The target is an IPExxxVDY family protein from Bacteroidota.

Target sequence: MSAKKIKLVVPPPQFTLIAISCFETLHKFVWLANSHLNLQLSESDALKMPSVDVGLKEVDGLIEFPLFRDEVSNPEITFLVVKNRIDRQSLLKELHNIDYLFIIKEFHKGFDSDVICQRLKTIPGVMAAIPVDPTKLGSLNHILNS

Starting binder: GPPPYVFELELTVEELKTAKAGDVYPLNVLSDNGKIPDPKAYIDGVDKDPDDPNKYDVFLIIRDEGRKIAVKTLDIDLNKDFTVQ

Here is the predicted structure of the unmutated complex.
Amino acid sequence: MSAKKIKLVVPPPQFTLIAISCFETLHKFVWLANSHLNLQLSESDALKMPSVDVGLKEVDGLIEFPLFRDEVSNPEITFLVVKNRIDRQSLLKELHNIDYLFIIKEFHKGFDSDVICQRLKTIPGVMAAIPVDPTKLGSLNHILNS
Amino acid sequence: GPPPYVFELELTVEELKTAKAGDVYPLNVLSDNGKIPDPKAYIDGVDKDPDDPNKYDVFLIIRDEGRKIAVKTLDIDLNKDFTVQ
Repeated sequence: MSAKKIKLVVPPPQFTLIAISCFETLHKFVWLANSHLNLQLSESDALKMPSVDVGLKEVDGLIEFPLFRDEVSNPEITFLVVKNRIDRQSLLKELHNIDYLFIIKEFHKGFDSDVICQRLKTIPGVMAAIPVDPTKLGSLNHILNS
Repeated sequence: GPPPYVFELELTVEELKTAKAGDVYPLNVLSDNGKIPDPKAYIDGVDKDPDDPNKYDVFLIIRDEGRKIAVKTLDIDLNKDFTVQ
């Protein structure tokens, strides 16, 4: 009997991006999010970006944006929280006033971003939770997929 | 947007005929940009046509480690080319 080769085409993951304005520290926001949303966000390798020092000729290294990841609460969904602001630099430059990025990575569409935004607004310290076009992630998609 | 991932399941006709829930097969990676290094297809079930023993559906779950990344149905006709849904 001859072997058959069957191609299986799988869509790439889809992202939901929610901008969070919050007066709590990152670790406290994550702890509250875990409690209020029943998640298991835990610290992961930070996102490393070139440092840009305003008013100087040369950038000396990489700036690290802390990242929290939950790949255990739901087998089909990854939850991510990343700090958007470090020093004078923003991970997403269009979102200067945003403290945290809440990101949902899923291979099957099942999340209503309005429902998630409403739940995020219930977290103590959150002043705003705003859905953002996930294409704003741009080149960061390949980093977040690792 | 980014391109889709493309995997390849290689099975003999004998393996297709005897496929049952719980069987696990490795997948060849044709395109994934290095993101899914060791995908596997799990047989979730088989639904045989009661009127034609050469026709049946195989339900697959594609996993990356423990994470489910796709569900596929193979429409098998042993006399024809296979289709995926």

All structures and binding effects described here are computed predictions, not experimental findings.

Binder Phe7 pairs its backbone with target Leu8 and rests on Val10, while binder Leu30 touches target Lys7. What do F7N and L30P do together?

Result: The variant ranks far lower, and its placement on the target becomes uncertain. Asparagine removes a hydrophobic contact and proline may disrupt a strand, but either could be responsible.

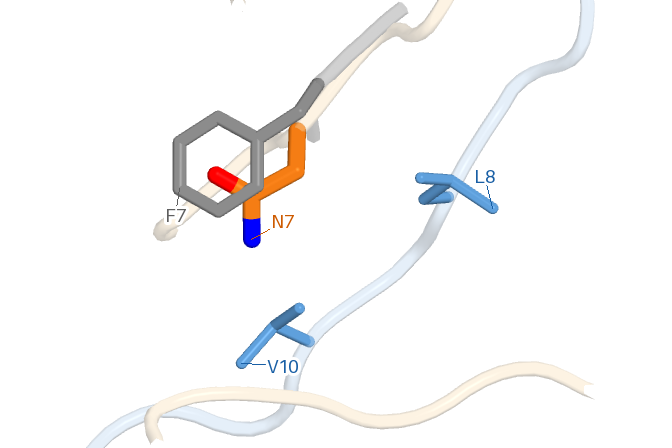
F7N beside target Leu8 and Val10, overlaid on the baseline pose, with the old side chain gray, the new one orange and target residues blue. The close-ups each come from a single predicted structure, whose polar contacts are dashed; the text follows the consensus of the predictions, so the two can differ.

What if that same Phe7 becomes leucine, F7L?

Result: The ranking is about level. The backbone bond to target Leu8 survives, and binder Tyr5 picks up the packing on Val10, which may compensate for the lost ring.

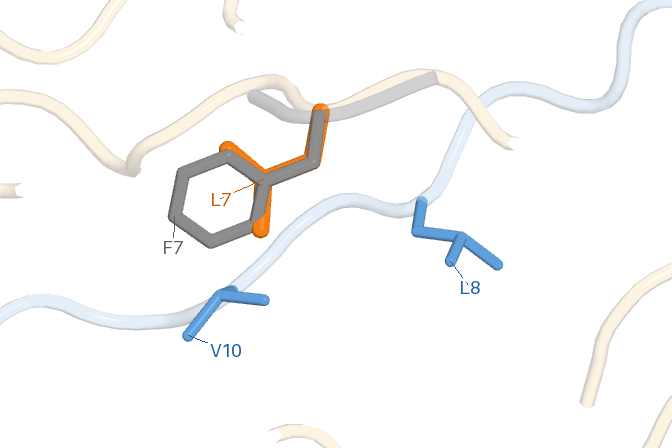
F7L with target Leu8 and Val10.

Binder Lys72 hydrogen-bonds to the backbone of target Val9, and Leu30 lies against target Lys7. How do L30I and K72L fare?

Result: Little changes in the prediction. Ile30 has no lasting target contact, and Leu72 trades the hydrogen bond for packing on target Leu8. Neither original contact appears essential.

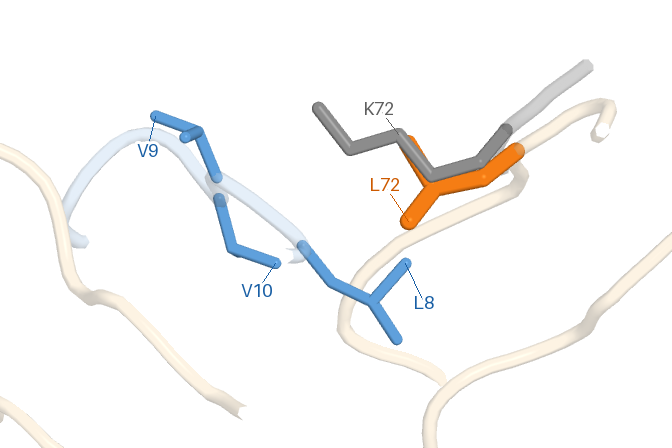
K72L with target Leu8, Val9 and Val10.

Binder Leu9 pairs its backbone with target Ile6. Does L9V matter?

Result: It ties with the baseline. Valine, well suited to strands, keeps the pairing and packs on Ile6, while binder Phe82 loses its contact there, perhaps an even exchange.

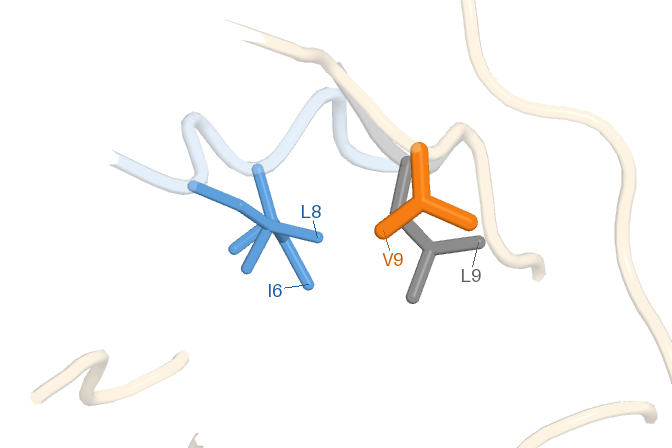
L9V with target Ile6 and Leu8.

Binder Ala70 sits against target Val10, and binder Leu74 against Ile6. What follows from A70R with L74F?

Result: The pair comes out behind, with no reliable pose. Larger side chains may crowd these hydrophobic contacts, though this step cannot separate their effects.

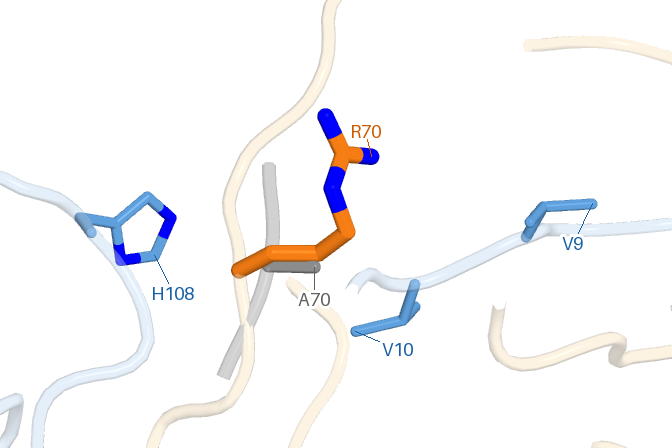
A70R overlaid on the baseline pose, with target Val9, Val10 and His108.

What about replacing only Ala70, the neighbor of target Val10, with proline, A70P?

Result: This ranks lower. Pro70 touches target Glu76 and His108 instead, and binder Lys68 loses its salt bridge to Glu76. Proline's rigid ring and missing backbone NH probably distort the strand.

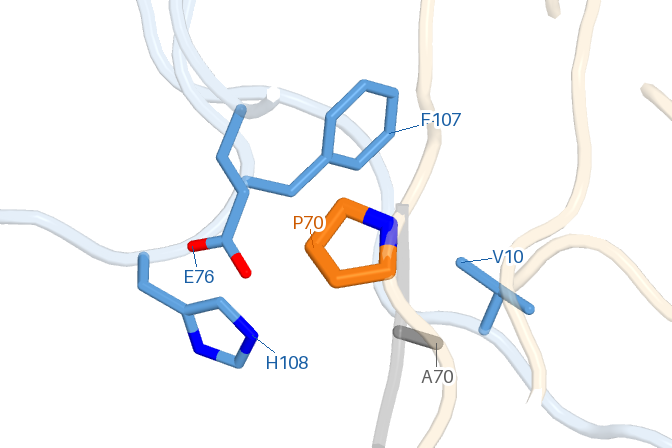
A70P with target Val10, Glu76, Phe107 and His108.

Binder Gly45 lies in a strand and makes no consistent contact with the target. What does G45R do?

Result: It comes out far ahead in the prediction and becomes the baseline. Arg45 has no regular target contact either. Elsewhere, binder Val6 gains target Lys7 and Val9, and binder Asp44 reaches Pro75, while Tyr5 and Leu27 lose packing. The contacts do not readily explain the gain, but replacing a flexible glycine may steady the binder's sheet.

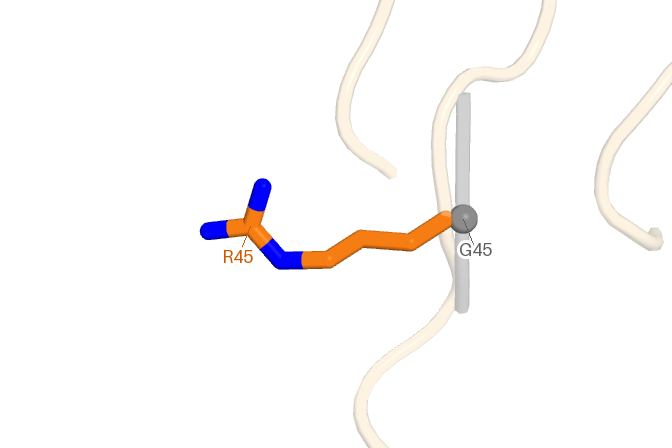
G45R, with the old binder overlaid on the new pose and no target residue near enough to draw.

In this baseline, binder Lys68 hydrogen-bonds to the backbones of target Glu71, Asn74, Pro75 and Ile77 and packs on Glu71 and Phe107. Binder Glu8 touches target Lys5. Where do E8A and K68N leave the design?

Result: It ranks far lower. Ala8 still touches Lys5. Asn68 bonds to Glu71, Pro75 and Lys105 but loses Asn74, Ile77 and the packing. Asparagine probably cannot replace lysine's long reach and positive tip among backbone carbonyls, although losing Glu8's charge near Lys5 may also contribute.

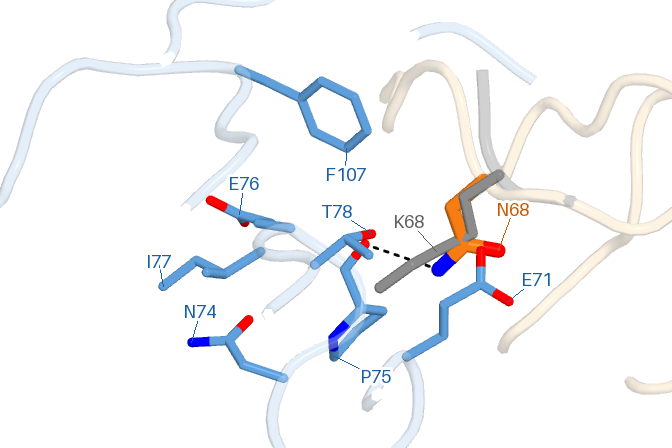
K68N with target Glu71, Asn74 through Thr78, and Phe107.

Binder Ala70 still packs on target Val10. What happens when A70G removes its side chain?

Result: The design comes out ahead, and A70G joins G45R in the baseline. Gly70 only grazes target Val10 and Phe107, and no contact is gained. Given the proline and arginine variants, this spot may favor minimal bulk or a flexible backbone.

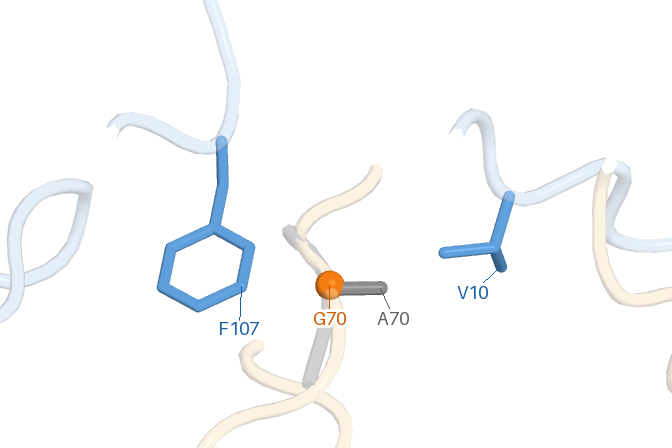
A70G with target Val10 and Phe107.

Binder Leu74 rests on target Ile6. How does a charged substitution, L74K, compare?

Result: The ranking holds steady. Lys74 packs on target Ile6 and Leu8 and hydrogen-bonds to the backbone of Lys7. Its hydrocarbon stem plausibly stands in for leucine.

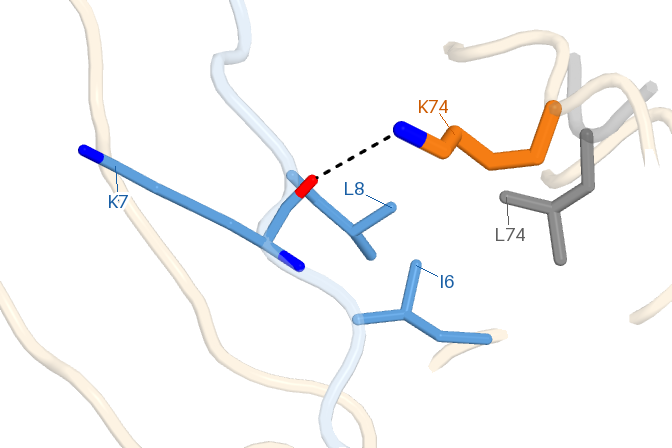
L74K with target Ile6, Lys7 and Leu8.

Binder Val6 leans on target Lys7. What comes of V6M?

Result: The prediction hardly moves. Met6 contacts target Val9 instead, apparently swapping one modest contact for another.

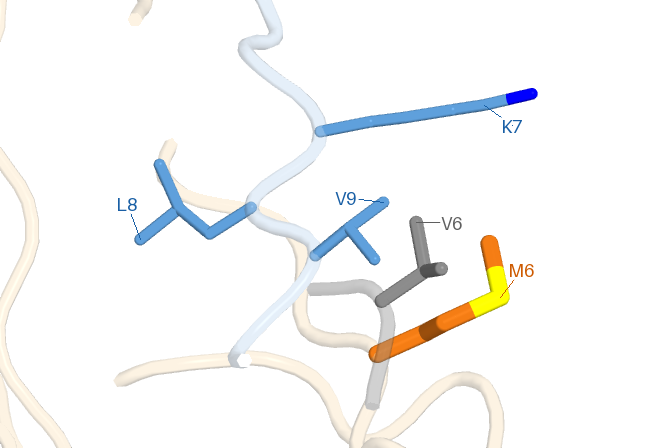
V6M with target Lys7, Leu8 and Val9.

Binder Ile69 only brushes target Val10 and Phe107. Does I69V make a difference?

Result: The two rank alike. Valine brushes the same residues, so the extra carbon seems to contribute little.

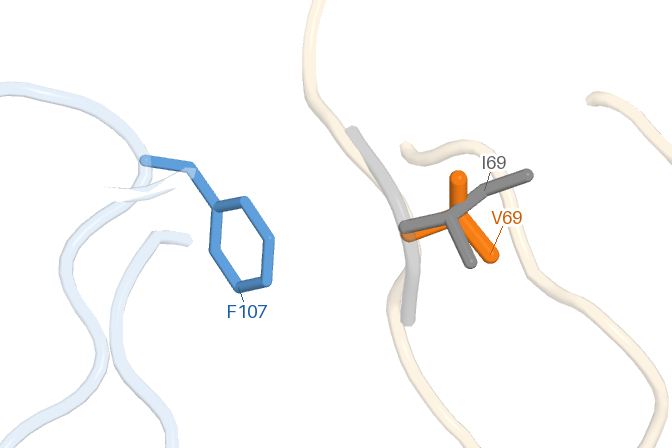
I69V with target Phe107.

Binder Val71 packs on target Glu76 and Phe107. What does the much larger side chain of V71W bring?

Result: It comes out even with the baseline. Trp71 keeps those contacts and adds target Pro75 and His108. There seems to be room here, but filling it earns no predicted advantage.

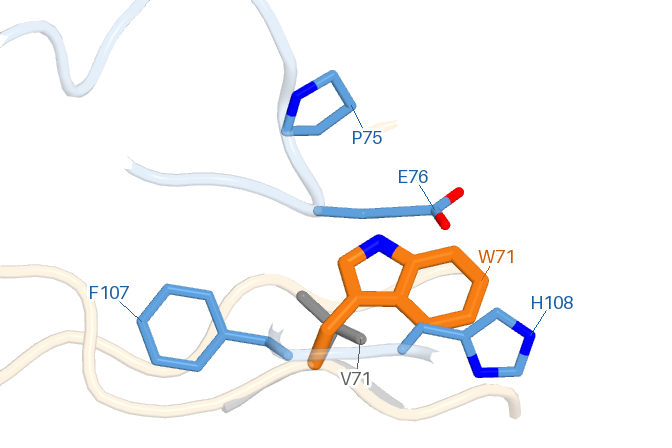
V71W with target Pro75, Glu76, Phe107 and His108.

Binder Tyr5 pairs its backbone with target Val10, and binder Phe82 covers Lys4 and Ile6. How do Y5R and F82I perform?

Result: Together they rank higher, and both enter the baseline. Arg5 and Ile82 retain those contacts. Binder Leu16 gains target Lys4, binder Arg63 forms a salt bridge with Glu71, and binder Val84 shifts from Ile6 to Leu8. These same shifts also occur in steps that leave the ranking unchanged, so the cause is unclear, and neither substitution can be credited alone.

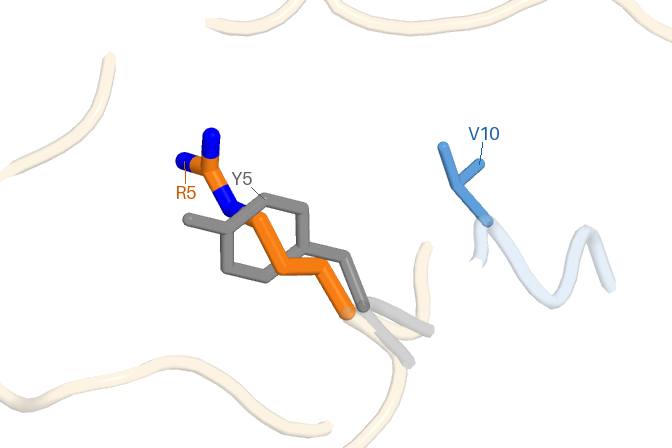
Y5R with target Val10.

Binder Phe7 and Leu9 pair their backbones with target Leu8 and Ile6, and pack on Val10 and Ile6, respectively. What is the effect of F7K with L9Y?

Result: The variant falls far behind, and the model cannot place it with confidence. A charge and a bulky polar ring probably suit this hydrophobic strip poorly, though their separate effects are unknown.

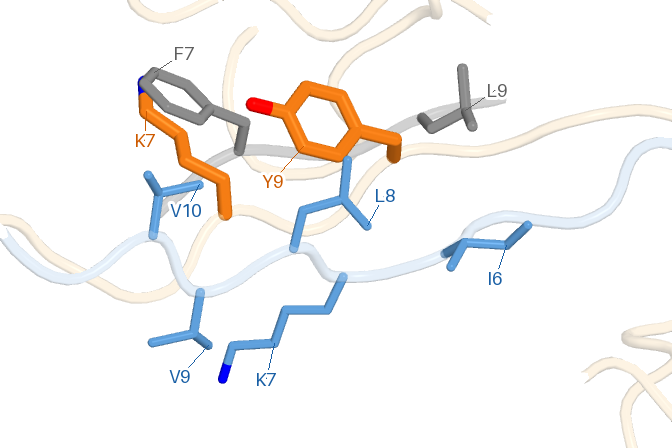
L9Y and F7K overlaid on the baseline pose, with target Ile6 through Val10.

Binder Glu10 touches target Ala3 and Lys5. What does the shorter acid of E10D change?

Result: It ranks much the same. Asp10 and binder Glu8 both form salt bridges with target Lys5, while the Ala3 contact goes. Such charge pairs may add little when water competes for them.

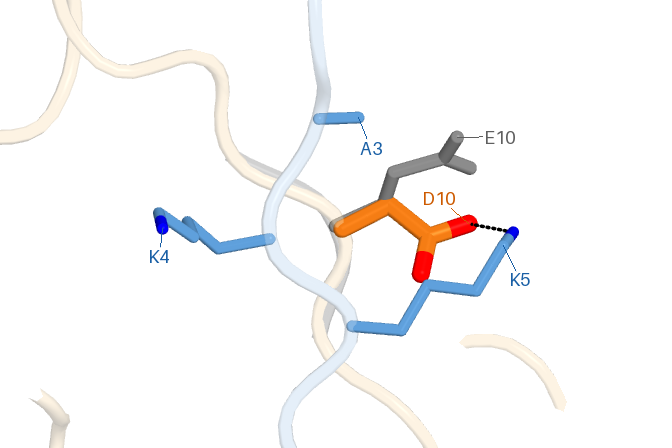
E10D with target Ala3, Lys4 and Lys5.

The best design overall carries Y5R, G45R, A70G and F82I. It ranks far higher than the start and has a confidently predicted interface.

Final binder: GPPPRVFELELTVEELKTAKAGDVYPLNVLSDNGKIPDPKAYIDRVDKDPDDPNKYDVFLIIRDEGRKIGVKTLDIDLNKDITVQ

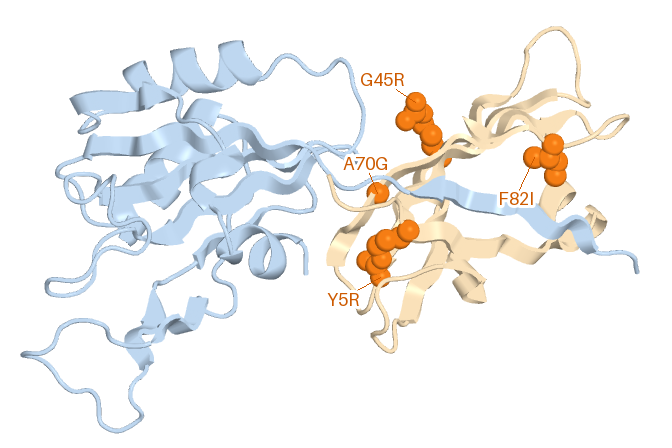
The final complex, with the target pale blue, the binder pale orange and side chains that differ from the start as orange spheres.

So what does this target want? The predictions favor a binder strand that pairs through positions 5, 7, 9 and 11 with target Val10, Leu8, Ile6 and Lys4. Positions 7 and 9 suit hydrophobic side chains, with phenylalanine or leucine at 7 and leucine or valine at 9. Position 5 accepts arginine, at least alongside Ile82, which packs on target Lys4 and Ile6. Leucine or lysine at 74 also covers Ile6.

At the target loop from Glu71 to Ile77, the predictions favor keeping binder Lys68, though its replacement is tested only in a pair. Glycine does best among the residues tried at 70, and arginine does far better than glycine at 45, away from the interface.

The changes to avoid are proline at 70 and the combinations that put polar residues at 7, shorten Lys68 or enlarge both 70 and 74. Extra bulk at 71 and added salt bridges to target Lys5 bring no predicted gain.